Designing a minibinder against an Actinomycetota thioesterase domain-containing protein

The binder covers a surface of helices and loops on this thioesterase domain-containing protein, where hydrophobic side chains lie among charged residues and exposed backbone groups. The starting minibinder has 82 residues and meets that surface mainly through helices 1 and 4.

Target sequence: MMTDQVSAEAINAMLRHEFPEISYRCAEIGDRRAIAAYEIAPIDLRPGGYVSGPTQFALADAALWFATFAALGRIEPMALTSDLSIRFLRPATGHDLRCSATIDILTHRRALGTCTVWSSEQPDMITAIAHGSYALPGDVR

Starting binder: VSEEERREAYRKFREFADEEMFSNASEMSASELAEAVAKYLGLSERQYRLFDRRLTRRVKRPPSFAVLYAIMKRVLTEVLES

A model of the two together, with the target as the first chain:
């Protein structure tokens, strides 16, 4: 076995198969890191074209989930959000929302990480930050 | 439903999500969530039954917030279009 690397393609295949209602996708996988992407739909927008808070929160949760897979070295759909906290910094606008998540601490039971959210149309303007953790299922060797 | 009705339903759903789902969704069954959404939005009996049926079919166990929120948005949109 050369490697069991998690890839964006593998995550997206899992999403299409297990969660066909989801329109989030994994755009990038790195070392304990992932970028999630989401195409904004009308239900996500407040008056004035501003992206709602729950939409940004859901994207941060997805990014942290994908980053957890990267940190584990496997896709683990049974990993579940333990906690997530978000702080909104600027109004979010545009058509394509991104979130980068990094796993800072990985233990047998939890993956703890941080997230930043932006619109790909204004990539230098962070709209939200988040931090939280994923609970991992029991050890399997 | 009309475009105006759709916009109002979406507005109420975003409010519901902001008020209730951040704190309570992990503790609620799909059917409990469907009832809460229907009450908050003022859905008709037909819309409530359809929302409940479609949500409970798709949500078999407590999912992550990202999964749950995506499913609820999809189901609400389907209900409003039927």
């Amino acid at each position: 076995m050369m490697t069991d690397q998690v890839s964006a393609e593998a995550i997206n295949a899992m999403l299409r198969h297990e969660f066909p209602e989801i329109s989030y996708r994994c755009a990038e996988i790195g070392d304990r890191r992932a970028i999630a992407a989401y195409e904004i739909a009308p239900i996500d927008l407040r008056p004035g074209g501003y992206v709602s808070g729950p939409t940004q929160f859901a994207l941060a949760d997805a990014a942290l989930w994908f980053a957890t897979f990267a940190a584990l070295g496997r896709i683990e759909p049974m990993a579940l959000t333990s906690d997530l906290s978000i702080r909104f910094l600027r109004p979010a606008t545009g058509h394509d929302l991104r979130c980068s998540a990094t796993i800072d601490i990985l233990t047998h039971r939890r993956a703890l990480g941080t997230c930043t959210v932006w619109s790909s149309e204004q990539p230098d303007m962070i709209t939200a930050i988040a931090h939280g953790s994923y609970a991992l299922p029991g050890d399997v060797r | 439903v009309s475009e105006e009705e759709r916009r109002e339903a979406y507005r109420k759903f975003r409010e519901f999500a902001d008020e209730e789902m951040f704190s309570n969704a992990s503790e609620m069954s799909a059917s409990e969530l469907a009832e809460a959404v229907a009450k908050y939005l003022g859905l008709s009996e037909r819309q409530y039954r359809l929302f409940d049926r479609r949500l409970t079919r798709r949500v078999k166990r407590p999912p992550s917030f990202a999964v749950l929120y995506a499913i609820m948005k999809r189901v609400l949109t389907e209900v409003l279009e039927s």

All structures here are computed, and every gain or loss in binding reflects how a model rates the predicted interface, with nothing measured. Each design mutates the baseline, meaning the best binder so far.

1. R14→Q changes a helix 1 arginine that hydrogen-bonds to the backbone of target I43 and L45 and lies against R46 and S52. The design comes out far ahead in the prediction and becomes the baseline. Glutamine keeps the I43 bond and adds one to S52, while binder Y69 gains hydrogen bonds to target T55. A neutral amide may suit this spot better than a positive charge beside target R46.

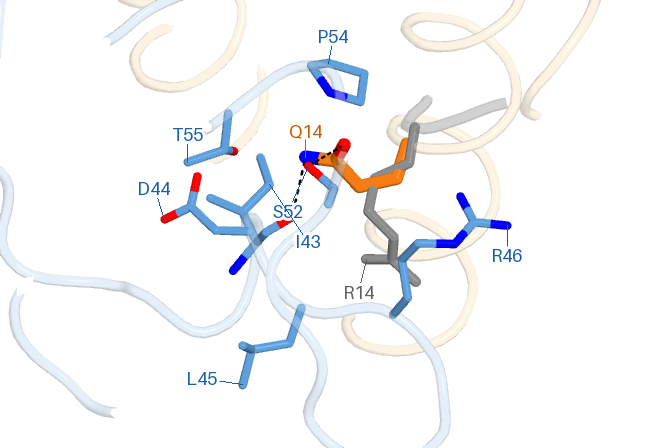
R14→Q near target I43, R46 and S52, with the old side chain gray, the new one orange and target residues blue. These views use one predicted model apiece and draw its polar contacts as dashes; the discussion ignores those that don't recur across predictions.

2. V67→Q replaces a helix 4 valine nestled against target F19, I22 and W65. The prediction is about level, so valine stays. Glutamine touches only F19, and a new hydrogen bond from binder S64 to target D61 may offset the lost hydrophobic contact.

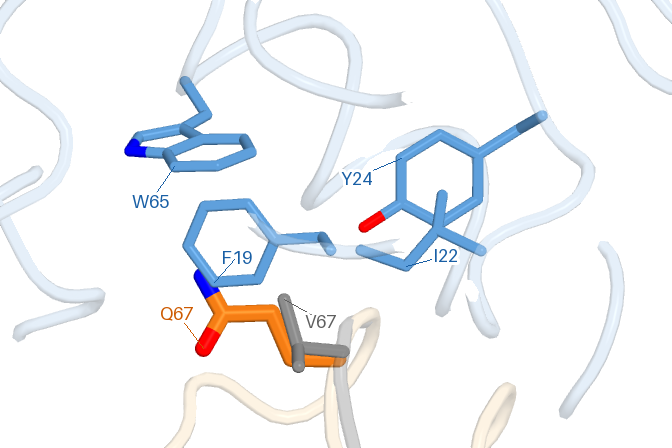
V67→Q with target F19, I22, Y24 and W65.

3. R11→F in helix 1 comes with P63→L in the loop before helix 4. The old residues only graze target P47 and L80, respectively. This pair is superior by the score, and both mutations carry forward. F11 rests on target L45, R46 and P47, while L63 just brushes target F19 and L80. The added packing could help, but neither mutation is tested alone.

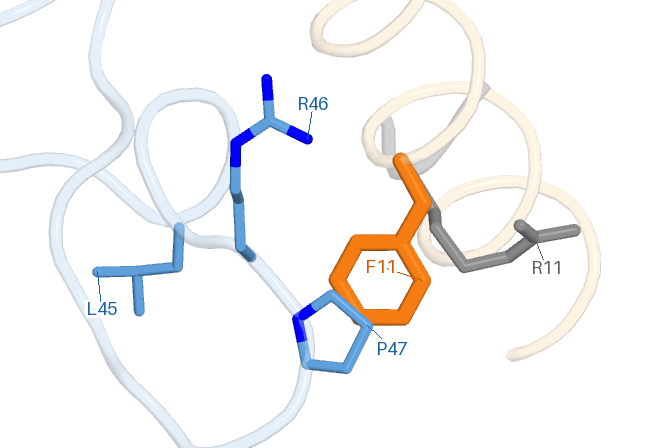
R11→F with target L45, R46 and P47.

4. Q14→R restores arginine where glutamine bonds to target S52 and the I43 backbone. It falls far behind in the prediction, and Q14 stays. Arginine bonds to the I43 and L45 backbone but loses the S52 bond, and binder F11 comes off its target loop. The longer, charged side chain seems a poor match here, as design 1 suggests.

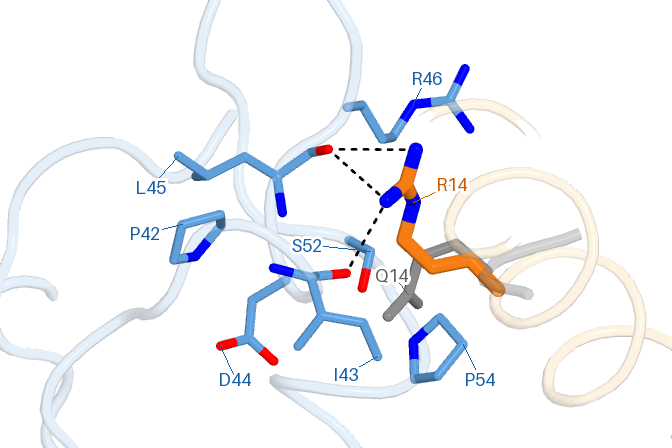
Q14→R with target I43, D44, L45 and S52.

5. K73→W replaces a helix 4 lysine that hydrogen-bonds to target Y38, forms a salt bridge with D44 and touches I43. By the score it is far inferior, and it is dropped. Tryptophan retains only the I43 contact, while binder Y10, F11 and F13 lose contact with target P42, L45 and I43, respectively. Both the missing polar bonds and a disturbed helix 1 may contribute.

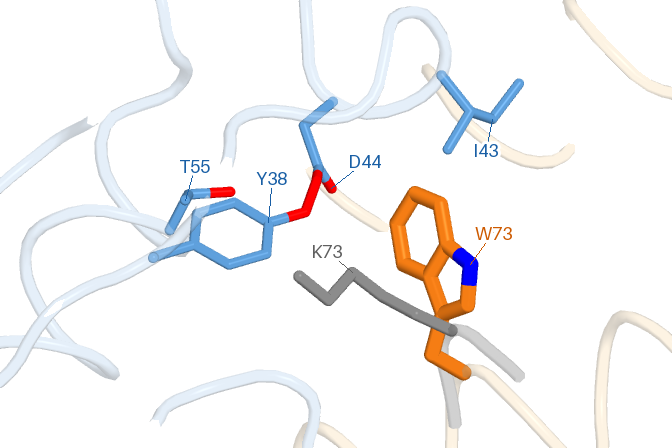
K73→W with target Y38, I43 and D44.

6. V67→Q returns, now on the baseline carrying F11 and L63, where valine still meets target F19, I22 and W65. The result is essentially a tie, leaving the baseline alone. Glutamine again keeps only F19, and binder A66 and A70 lose interactions with target Y24. The contacts do not explain why this costs so little.

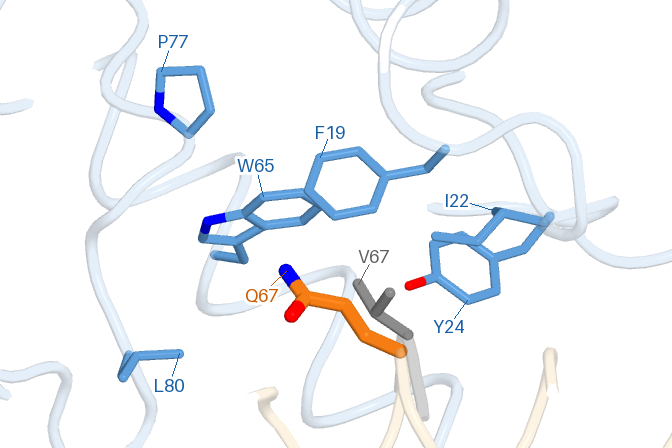
V67→Q with target F19, I22, Y24, W65 and L80.

7. D18→E lengthens a helix 1 acid that sits against target P54. The prediction hardly moves, and D18 remains. Glutamate preserves both the charge and the P54 contact, which probably explains the tolerance. Binder Q14 also trades its bond to target S52 for one to the L45 backbone, so that S52 bond appears replaceable.

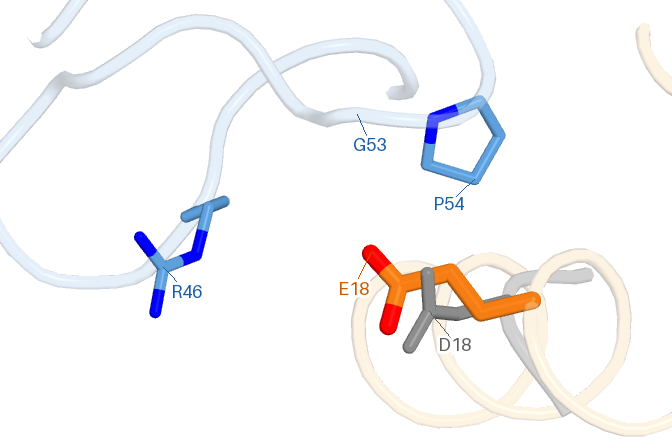
D18→E with target R46, G53 and P54.

8. Q14→M removes the amide that bonds to target S52 and the I43 backbone. This design comes out behind in the prediction and is set aside. Methionine touches target I43 through R46 as well as S52, but makes no hydrogen bonds. Packing alone apparently cannot replace a donor facing these polar groups.

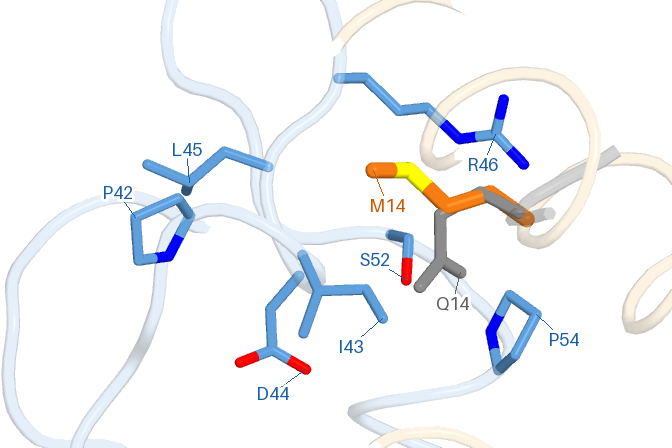
Q14→M with target I43, D44, L45, R46 and S52.

9. K73→R puts another positive residue where lysine engages target Y38, I43 and D44. It lands far behind in the prediction, so lysine stays. Arginine makes the same kinds of contact with all three, yet binder Y10, F11 and F13 lose the same packing as with tryptophan. The shared problem may be that a larger side chain unsettles helix 1.

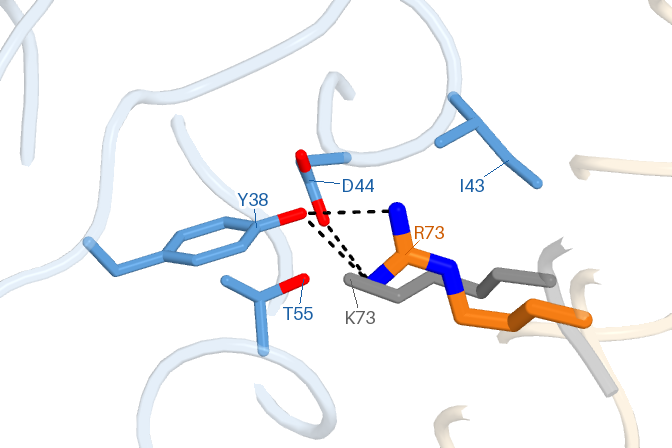
K73→R with target Y38, I43 and D44.

10. F11→E swaps the helix 1 ring lying on target L45, R46 and P47 for an acid. The two designs are comparable by the score, and F11 is retained. Glutamate touches only P47, while binder S64 gains hydrogen bonds to target T81. Either those compensate or the ring contributes little.

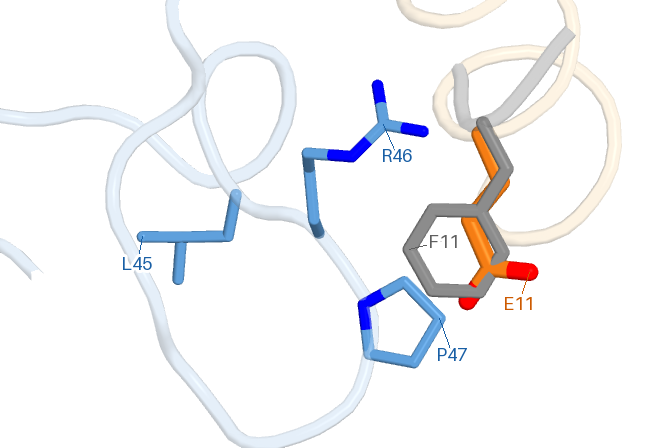
F11→E with target L45, R46 and P47.

11. R74→K alters a helix 4 arginine that leans on target E21 and bonds to its backbone. Predicted binding is about unchanged, so the baseline stands. Lysine still touches E21 but lacks the hydrogen bond, suggesting that this bond adds little.

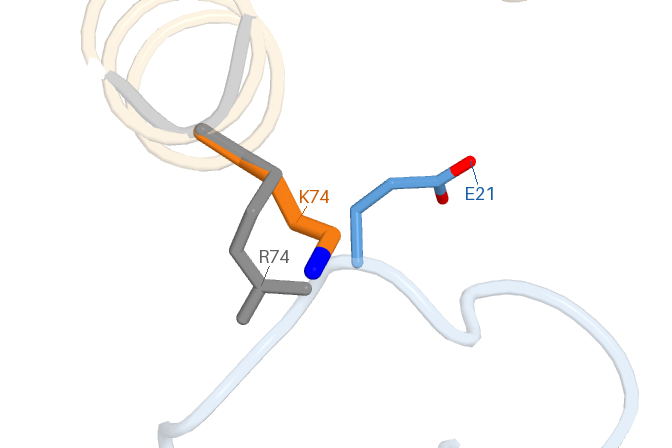
R74→K beside target E21.

12. R58→K changes the helix 3 residue that forms a salt bridge with target E21. The design draws level in the prediction and is not adopted. Lysine keeps both the packing and the bridge, so either positive side chain seems to serve.

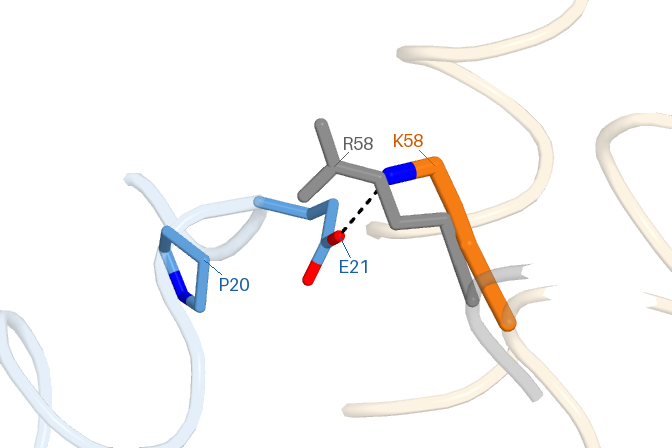
R58→K with target P20 and E21.

13. F11→N puts a small amide in place of the ring on target L45, R46 and P47. Neither design is clearly superior by the score, and F11 stays. Asparagine touches P47 and hydrogen-bonds to R46. Together with design 10, this cautions against crediting the gain in design 3 to aromatic packing: removing R11 or introducing L63 could also account for it.

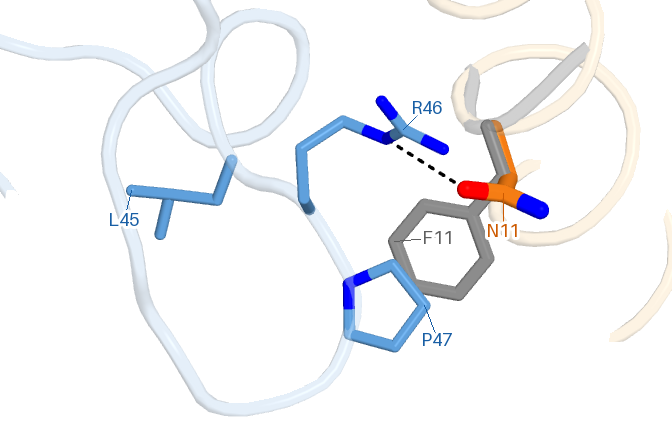
F11→N with target L45, R46 and P47.

14. F22→M replaces a helix 1 phenylalanine that contacts target F57 and F88 in this baseline. The mutation comes out ahead in the prediction and is carried forward. Methionine lies against target P54 and F57, and binder S64 gains hydrogen bonds to target T81. A flexible hydrophobic chain may fit more easily than a rigid ring. The T81 bonds also appear in design 10 without a gain, so they are unlikely to be the whole explanation.

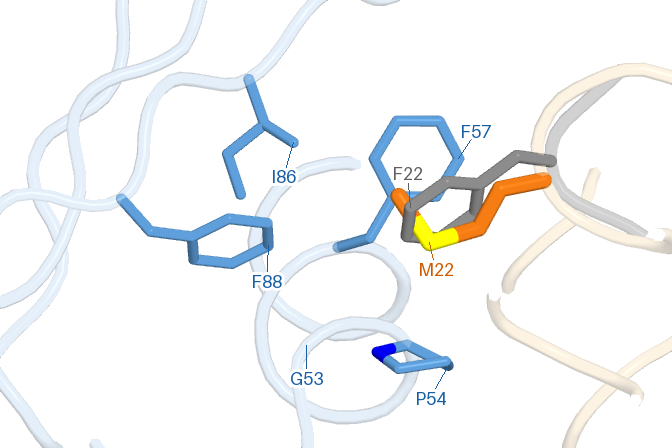
F22→M with target P54, F57 and F88.

15. Y10→H and K73→T change helices 1 and 4 together. The tyrosine rests on target P42 and I43, and the lysine engages target Y38, I43 and D44. The combination is inferior by the score and is discarded. Each new residue touches only I43. Losing the lysine's hydrogen bond and salt bridge is a plausible cause, but cannot be separated from the change at position 10.

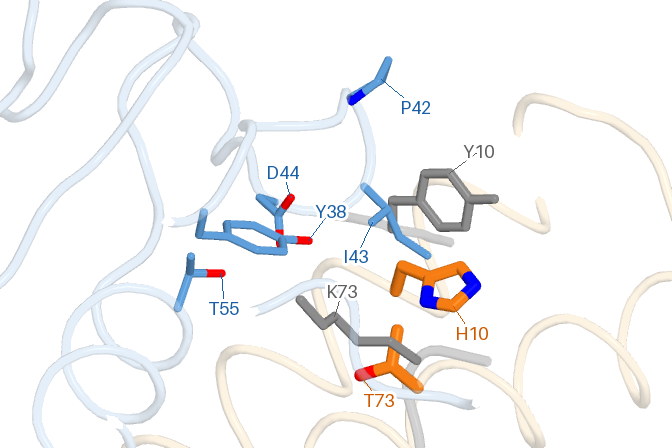
Y10→H and K73→T with target Y38, P42, I43 and D44.

16. F65→A and R74→M both fall in helix 4. The phenylalanine covers target F57 and A58 and bonds through its backbone to D61, while the arginine now touches target E21 and bonds to the P20 backbone. The prediction puts this design behind, and neither mutation is kept. Alanine contacts target D61 and T81 but leaves F57 and A58, and methionine keeps only the E21 contact. Lost ring packing may be responsible, though the pairing leaves that open.

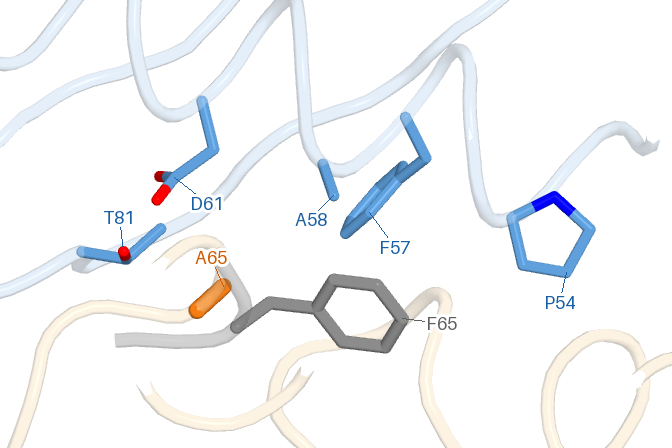
F65→A with target F57, A58, D61 and T81.

17. Q14→K replaces the glutamine that bonds to target S52 and the I43 backbone and now also touches D44. It proves far inferior by the score, so Q14 remains. Like arginine, lysine bonds to the I43 and L45 backbone but not to S52, and binder Y10 and F11 lose some packing. Both positive residues cost more than methionine does, which points to an unfavorable charge near target R46.

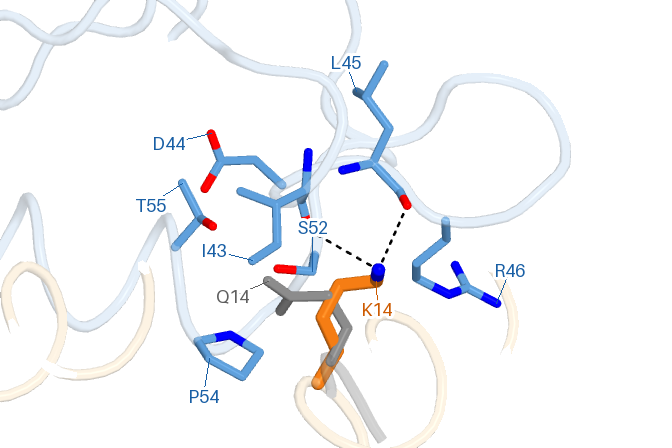
Q14→K with target I43, L45, R46 and S52.

The best binder overall is design 14, which carries R14→Q, R11→F, P63→L and F22→M. It comes out far ahead of the start in the prediction, and its interface is modelled with confidence.

Final binder: VSEEERREAYFKFQEFADEEMMSNASEMSASELAEAVAKYLGLSERQYRLFDRRLTRRVKRPLSFAVLYAIMKRVLTEVLES

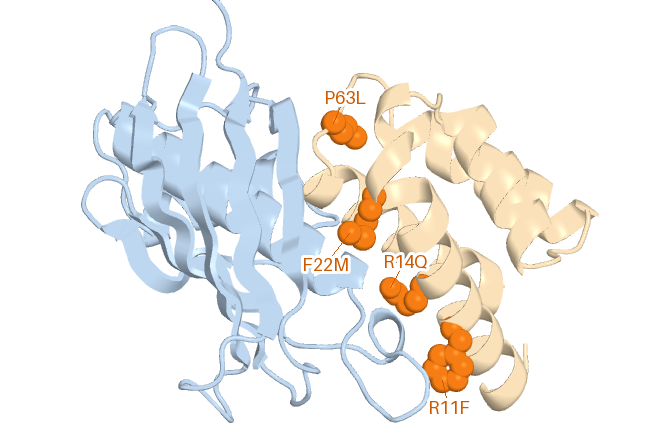
The final complex, with the target pale blue, the binder pale orange and side chains that differ from the start as orange spheres.

For this target, the predictions favor two well-fitted polar side chains around target I43. Binder position 14 does best with glutamine, a neutral hydrogen-bond donor, and position 73 with lysine, which reaches target Y38 and D44. Nearby, they favor methionine at binder position 22 against target P54 and F57, and possibly an aromatic ring at binder position 65 over target F57 and A58. Binder A66, Y69 and A70 also line the interface, though their preferences are untested.

Binder positions 11, 18, 58, 67 and 74 tolerate the single mutations tried. The changes to avoid, as far as predicted binding goes, are a positive or nonpolar side chain at position 14 and a bulkier one at position 73, even if it keeps the charge.